# Design review: a minibinder for succinate dehydrogenase

The binder covers a largely helical surface of its target, succinate dehydrogenase, where leucine, valine, alanine and methionine side chains lie among a few charged ones. All structures and binding outcomes described here come from prediction, and none has been measured.

Target sequence: MRALALLGVVGMALAGCMQDIGAQGDVLARTAAKGVVNNVVAAKLPGVDATPVTDCIIDNASGAEILTIAEAAVVGVDDATSELIVDILARPETARCAASGMLGVSL

Starting binder: SEEDKQKAKDFKAFLELVFEIKPKKAIEIAKEMLEVAKENEGGPNAELAKYMSKALEETIKEGEAKLAA

This is the structural model for those sequences.
């Protein structure tokens, strides 16, 4: 974890890295989590673009949920990860975000 | 258009994947998304919204029937 954060923060690491770890770690974790969700969709549904749905899931996920999803990039996606992703999507705000994104409408 | 039909077809496939993971949650998700699609049937992307509404209605009907069996 620290090595990845240090690579992402080289230009900012000199004086305030402890205070920046939350913001930098959140960005890195959300990026990894988006990759996990997109890869699952691409593997199961080749040629399907669900990126607007992925973005909404990640945007509405808590930091702890993001970390759980991002871990699947390393250890592989299991049923619990898939169920968590669906649970996030099942939140009314997330589902509405995803549908709007698929329609090409701004929220 | 054929692009809008393809997008709706892809969206239906995504809904079916969600349904395989958590069927009861998938119905809740699809119902919420159907509200959005219906709200947009009069907007700038009305054609896509109509195709998405159809895909959502079909998925909900199929899912409820599967859960009842």

The binder has 69 residues in three helices. Helix 1 meets target Leu45, Val53, Val86 and Leu89. Helix 2 runs past target Ala90, Arg96 and Ala99, and helix 3 rests against target Met102 and Leu103. Every edit is to the binder, and each variant is built on and compared with the incumbent, the best design so far.

## 1. Val36Met

When Val36Met is modeled, the complex is about as stable as before, and the incumbent stays. On helix 2, binder Val36 lies against target Arg96 and Ala99. Methionine keeps both contacts and reaches target Ser100, but a small polar residue probably offers its greasy side chain little to bury.

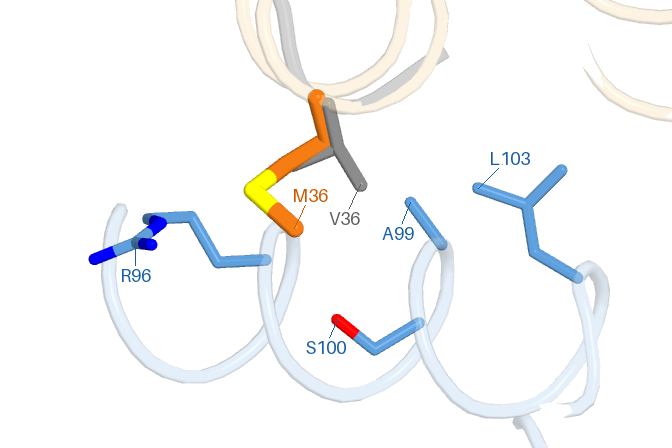
Val36Met, with the old side chain in gray, the new one in orange, and target Arg96, Ala99, Ser100 and Leu103 in blue. These views use one predicted model apiece and draw its polar contacts as dashes; the discussion ignores those that don't recur across predictions.

## 2. Ile29Phe

In this model, Ile29Phe appears to leave binding no better or worse, so it is not kept. Binder Ile29, on helix 2, covers target Leu89 and Ala90. The ring adds target Ala95, while binder Val18 gains target Leu89 and binder Met33 gains target Ala98. Isoleucine may already bury what matters on this nonpolar patch.

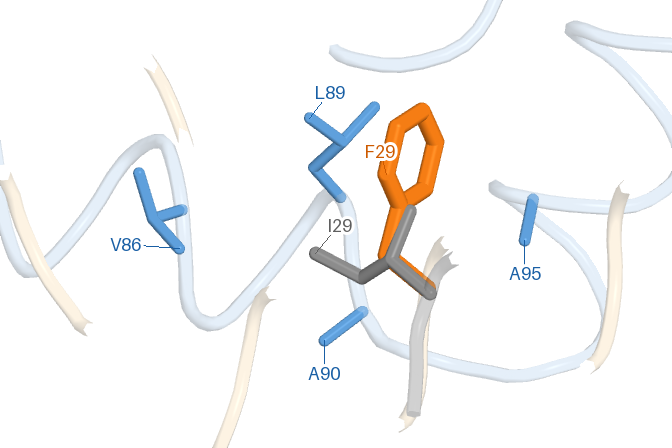
Ile29Phe beside target Val86, Leu89, Ala90 and Ala95.

## 3. Lys22Asn

In the Lys22Asn variant, predicted binding is about as strong as in the incumbent, which stays. From the loop after helix 1, binder Lys22 touches target Glu83 and Val86 and forms a salt bridge with target Asp87. Asparagine replaces all this with a hydrogen bond to target Glu83, suggesting that the charge pair is replaceable.

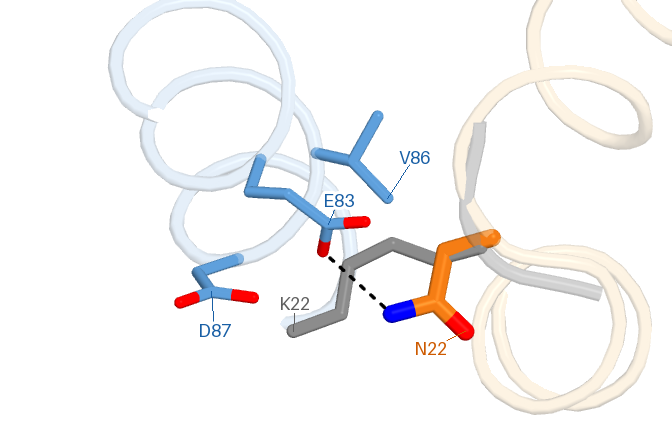
Lys22Asn beside target Glu83, Val86 and Asp87.

## 4. Phe11Met

If Phe11Met is introduced, the computed verdict for binding is improvement, and this variant becomes the incumbent. Both side chains reach from helix 1 to target Met102, and binder Lys25 now also meets target Val86. Flexible methionine may fit against the target's methionine more easily than a rigid ring, though the contacts alone do not establish this.

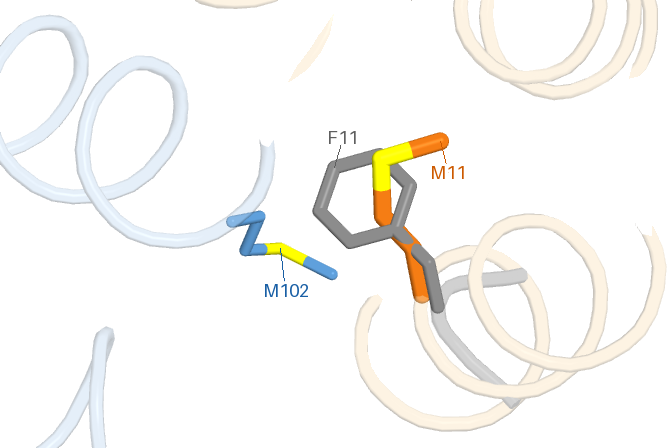
Phe11Met beside target Met102.

## 5. Ala37Tyr

Assuming the binder acquires Ala37Tyr, the complex is expected to be about as stable as before, so alanine stays. Binder Ala37, on helix 2, only grazes target Leu103. Tyrosine lies against target Ala99 and Leu103 and hydrogen-bonds to the former's backbone. However, binder Met52 loses target Leu103, so the gain and loss may cancel.

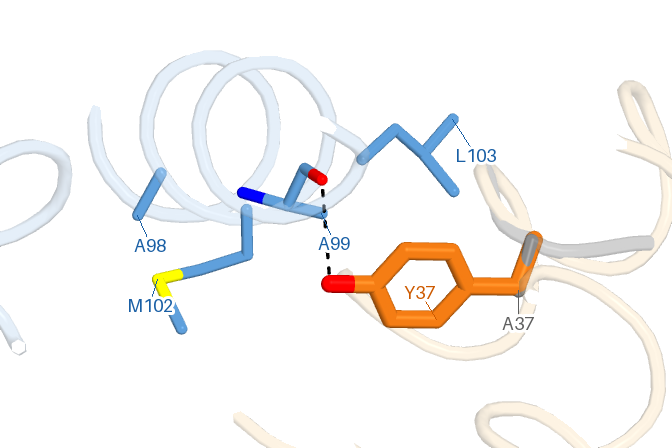
Ala37Tyr with target Ala98, Ala99, Met102 and Leu103.

## 6. Leu48Trp

When Leu48Trp is modeled, the complex is destabilized, and the edit is dropped. Like leucine, tryptophan reaches from helix 3 to target Leu103, and it adds a hydrogen bond to the backbone of target Met102. Binder Met52 gains target Ala99, but binder Lys25 loses target Val86. The bulky indole may shift the binder at a cost that its hydrogen bond cannot repay.

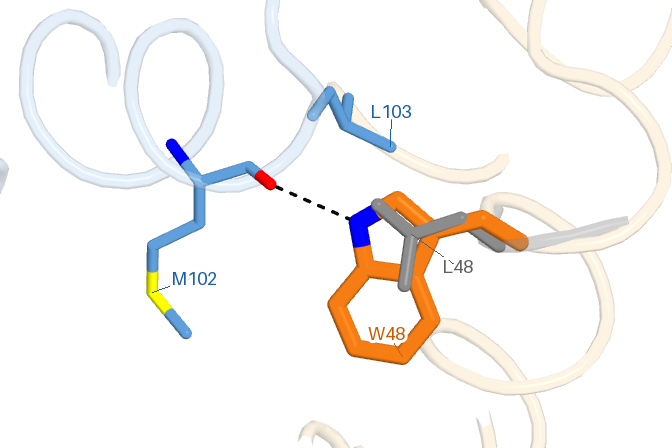
Leu48Trp beside target Met102 and Leu103.

## 7. Phe14Leu and Ile21Phe

In this model, Phe14Leu and Ile21Phe together appear to weaken binding, and neither is kept. Both sit on helix 1. Leucine at 14 retains target Val41, Leu45 and Val53 but no longer reaches Leu89. Phenylalanine at 21 retains target Ser82 and Glu83 but exchanges Val86 for Asp79.

Binder Lys22 also moves its salt bridge from target Asp87 to Glu83, while binder Lys25 pairs with target Asp87. Lost hydrophobic coverage is a plausible cause, but the edits' separate effects are unknown.

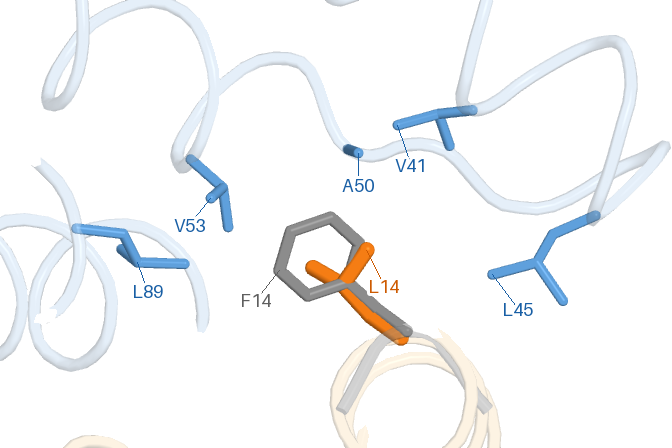
Phe14Leu with target Val41, Leu45, Ala50, Val53 and Leu89.

## 8. Asn45His

In the Asn45His variant, modeled binding roughly matches that of the incumbent, which stays. Binder Asn45, in the loop before helix 3, hydrogen-bonds to the backbone of target Leu103. Histidine merely brushes target Leu103, Gly104 and Val105, and binder Lys25 loses target Val86. The hydrogen bond seems to contribute little, perhaps because water can replace it.

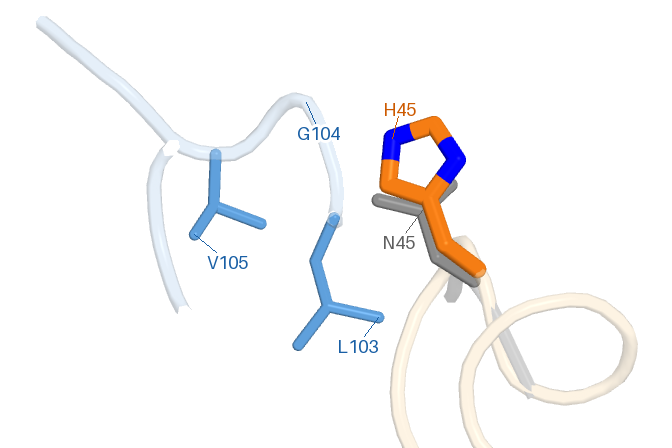
Asn45His beside target Leu103, Gly104 and Val105.

## 9. Asp4Asn

If Asp4Asn is introduced, predicted binding improves, and the edit joins Phe11Met in the incumbent. Neither residue at this early helix 1 position makes lasting contact with the target, so contacts do not explain the result. Removing a negative charge might help the binder's own helix or its approach to an acidic target.

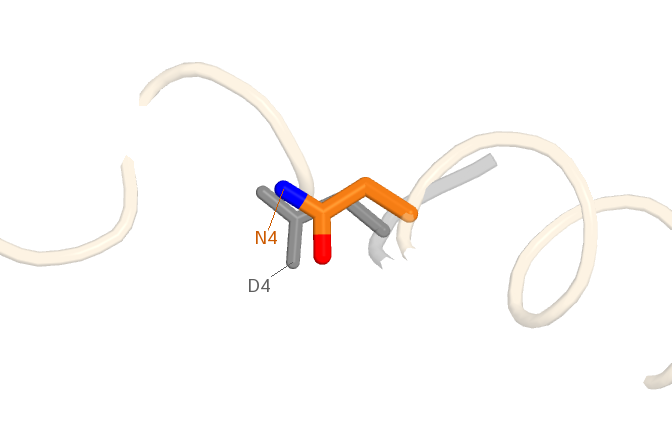
Asp4Asn, with no target residue near enough to draw.

## 10. Met52Leu

Assuming the binder acquires Met52Leu, the computed complex is about as stable as before, and methionine stays. On helix 3, binder Met52 spans target Met102 and Leu103, whereas leucine meets only the latter. A shorter hydrophobic side chain appears adequate, possibly because binder Met11 also covers target Met102.

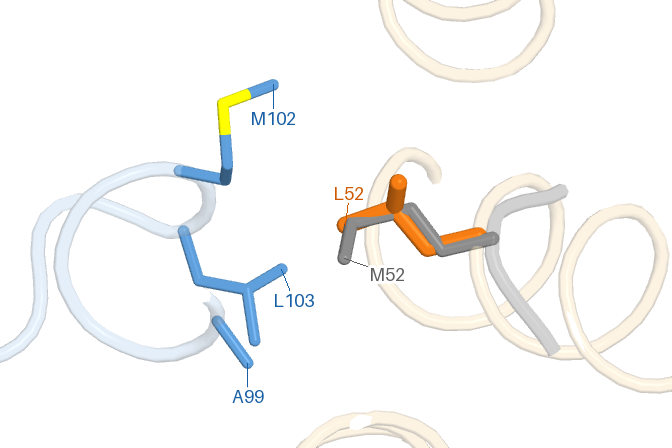
Met52Leu with target Ala99, Met102 and Leu103.

## 11. Glu35Ile and Asn45Gln

When Glu35Ile and Asn45Gln are modeled together, the complex is stabilized, and both enter the incumbent. On helix 2, isoleucine gives up the salt bridge from binder Glu35 to target Arg96 and finds no steady partner. Binder Glu39 loses its bridge to that arginine too. In the loop, glutamine rests against target Leu103 instead of hydrogen-bonding to its backbone, while binder Met33 gains target Met102.

Closer nonpolar packing may outweigh the salt bridges, which often contribute little when exposed to water. Neither edit can be credited alone.

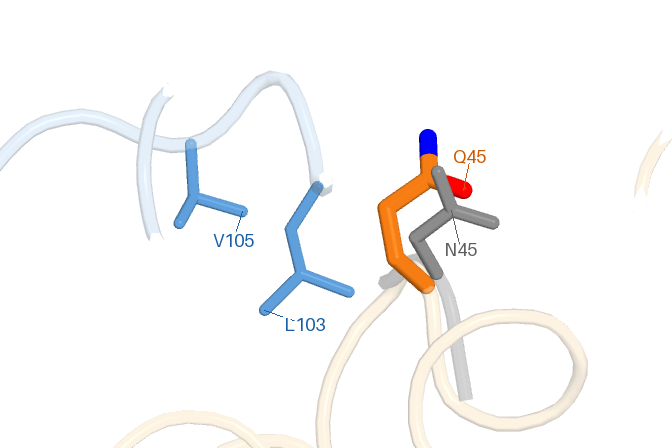
Asn45Gln beside target Leu103 and Val105.

## 12. Glu32Lys and Gln45Asp

In this model, Glu32Lys with Gln45Asp appears to leave the binder worse at binding, and both are dropped. On helix 2, lysine keeps target Pro92 and Ala95 but trades the salt bridge with Arg96 for a hydrogen bond to the backbone of Ala90. The loop aspartate scarcely reaches target Leu103. Binder Met11 and Met33 lose target Met102, and binder Lys25 loses target Ala90.

A positive charge near arginine or a carboxylate near leucine could each be unfavorable, and this variant cannot separate them.

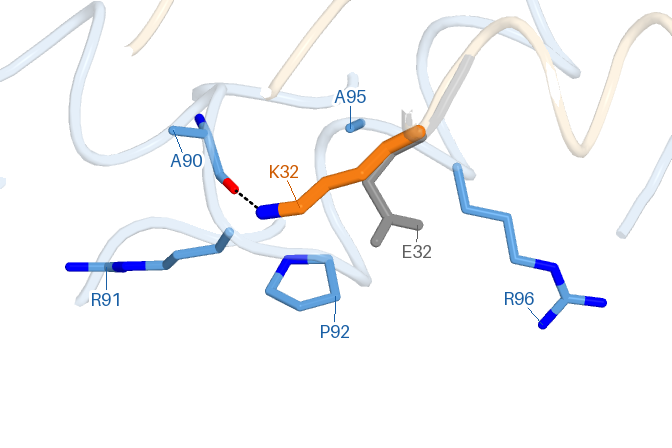
Glu32Lys with target Ala90, Arg91, Pro92, Ala95 and Arg96.

## 13. Ala49Phe

In the Ala49Phe variant, predicted binding is far weaker than in the incumbent, so alanine stays. Binder Ala49, on helix 3, only skims target Leu103. The ring makes fuller contact, but binder Asn40 loses that leucine, and binder Met33 exchanges target Ala95 and Met102 for Ala98. There is probably no room for a ring without displacing its neighbors.

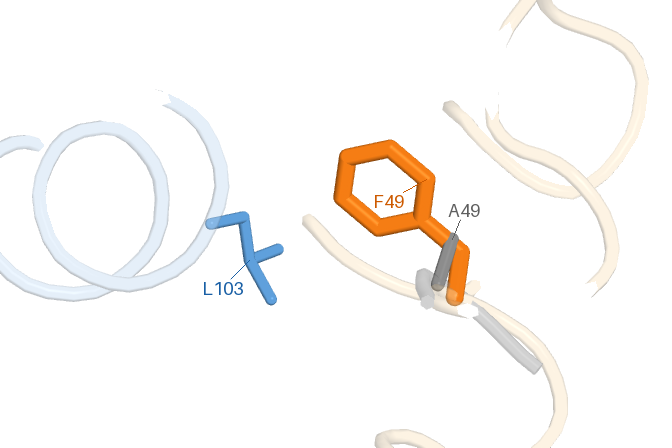
Ala49Phe beside target Leu103.

## 14. Leu17Trp

If Leu17Trp is introduced, the computed verdict is impaired binding, and the incumbent stands. Binder Leu17, on helix 1, lies against target Lys44 and Leu45. Tryptophan keeps the lysine and reaches target Val40 and Val86 but leaves Leu45, while binder Lys25 loses target Val86. The wider reach seems a poor substitute for a snug fit between leucines.

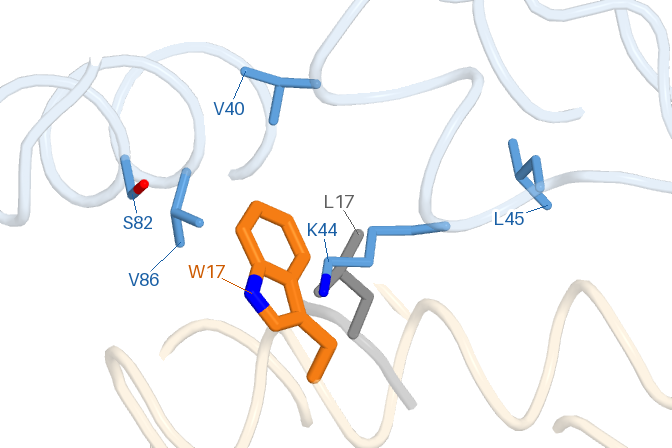
Leu17Trp with target Val40, Lys44, Leu45, Ser82 and Val86.

## 15. Asp10Val

Assuming the binder acquires Asp10Val, the complex is expected to be less stable, so aspartate stays. Both residues touch target Val48 from helix 1, leaving the result unexplained by contacts. Valine's branching near the backbone suits helices poorly, and the lost charge may also matter within the binder.

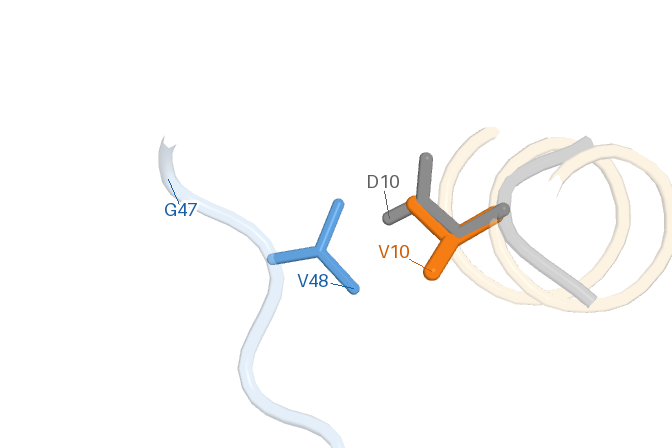
Asp10Val beside target Gly47 and Val48.

## 16. Leu17Phe

When Leu17Phe is modeled, the complex is destabilized, and leucine is retained. The ring keeps target Lys44 but exchanges target Leu45 for Val40, as tryptophan does. That shared loss suggests that this helix 1 site suits leucine's shape better than a larger, flat side chain.

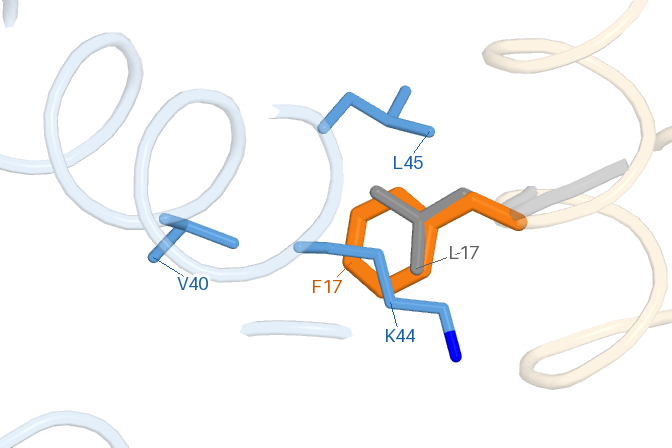
Leu17Phe with target Val40, Lys44 and Leu45.

## 17. Gln45Phe and Met52Thr

In this model, Gln45Phe with Met52Thr appears to weaken binding, and neither is carried forward. The loop residue moves from target Leu103 to Gly104 and Val105. On helix 3, threonine keeps target Leu103 but loses Met102. Binder Met33 also loses target Ala95 and Met102, although binder Phe14 gains target Ala50. Reduced coverage of the target's methionine may be responsible, with each edit's share unknown.

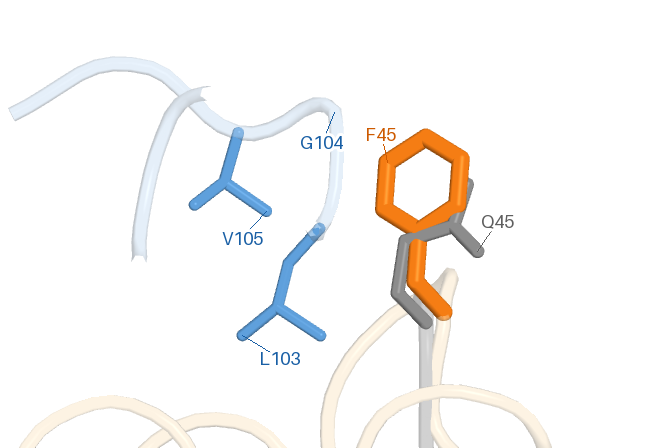
Gln45Phe beside target Leu103, Gly104 and Val105.

## 18. Asn40Asp

In the Asn40Asp variant, computed binding is weaker than in the incumbent, which stays. Both residues meet target Leu103 from helix 2. Elsewhere, binder Phe14 trades target Leu45 for Ala50, and binder Met33 loses target Met102. Because the side chains are nearly identical in shape, the likely cost is placing a charge against a hydrophobic surface.

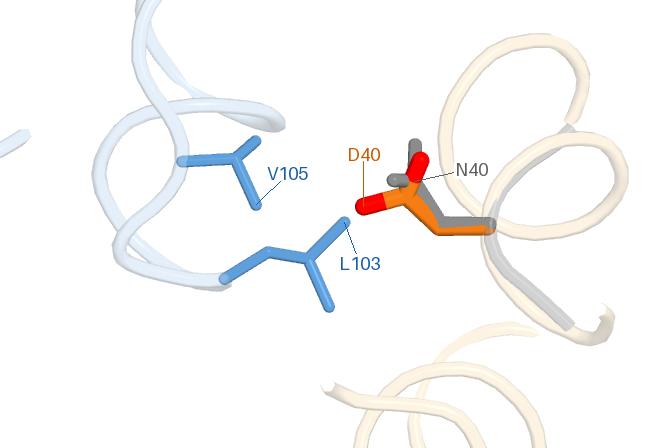
Asn40Asp beside target Leu103 and Val105.

## 19. Glu32Asp

If Glu32Asp is introduced, the prediction for binding is essentially no change, and glutamate stays. The shorter helix 2 side chain keeps target Pro92 but loses target Ala95 and the salt bridge to Arg96. That bridge therefore seems dispensable, and its loss alone is unlikely to explain variant 12.

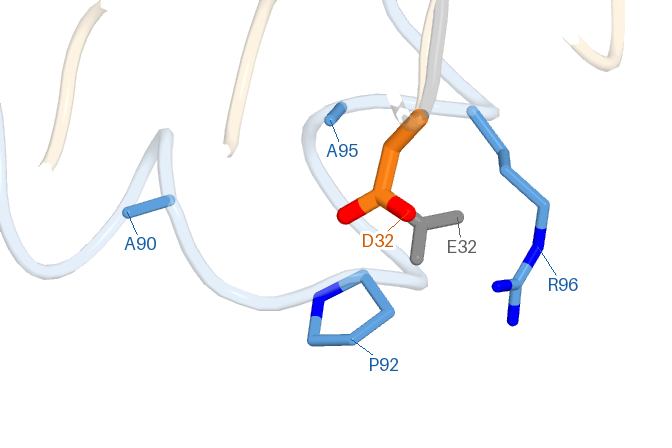
Glu32Asp with target Ala90, Pro92, Ala95 and Arg96.

## The best design

Variant 11 is the best overall. It carries Asp4Asn, Phe11Met, Glu35Ile and Asn45Gln, is predicted to bind far better than the starting design, and has a confidently modeled interface.

Final binder: SEENKQKAKDMKAFLELVFEIKPKKAIEIAKEMLIVAKENEGGPQAELAKYMSKALEETIKEGEAKLAA

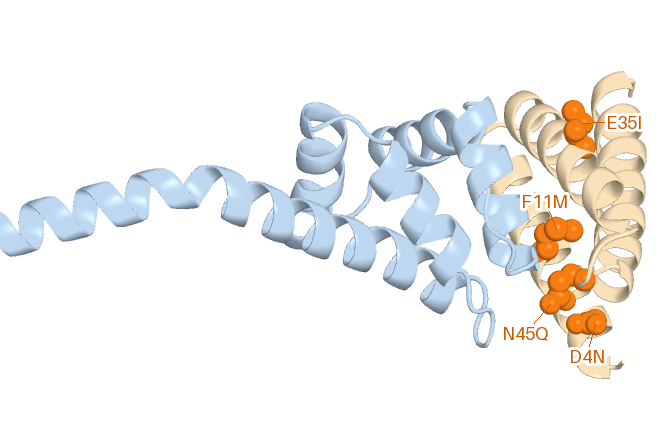
The whole final complex, with the target in pale blue, the binder in pale orange and side chains that differ from the start as orange spheres.

## What this target wants from a binder

The predictions favor well-fitted hydrophobic coverage of two patches. Binder Phe14, Leu17, Val18, Ile21 and Ile29 cover the patch around target Leu45, Val53, Val86 and Leu89. Leucine is preferred to either aromatic tried at binder position 17, whereas 29 accepts a ring. Binder Phe14 and Ile21 are worth retaining, though they are tested only together.

Around target Met102 and Leu103, binder Met11, Met33, Leu48 and Met52 supply flexible or aliphatic side chains, flanked by the neutral amides of Asn40 and Gln45. The models prefer methionine to phenylalanine at binder position 11 and tolerate leucine at 52. They also favor asparagine at 4, away from the interface, and isoleucine at 35 combined with glutamine at 45. Individual salt bridges to target Asp87 and Arg96 appear replaceable.

The predictions argue most strongly against a bulky ring at binder position 49, and also against tryptophan at 48, aspartate at 40 and valine at 10. The pairs Glu32Lys with Gln45Asp and Gln45Phe with Met52Thr are likewise disfavored. No variant that introduces an aromatic residue improves predicted binding, so this surface appears to reward side chains that fit without disturbing their neighbors.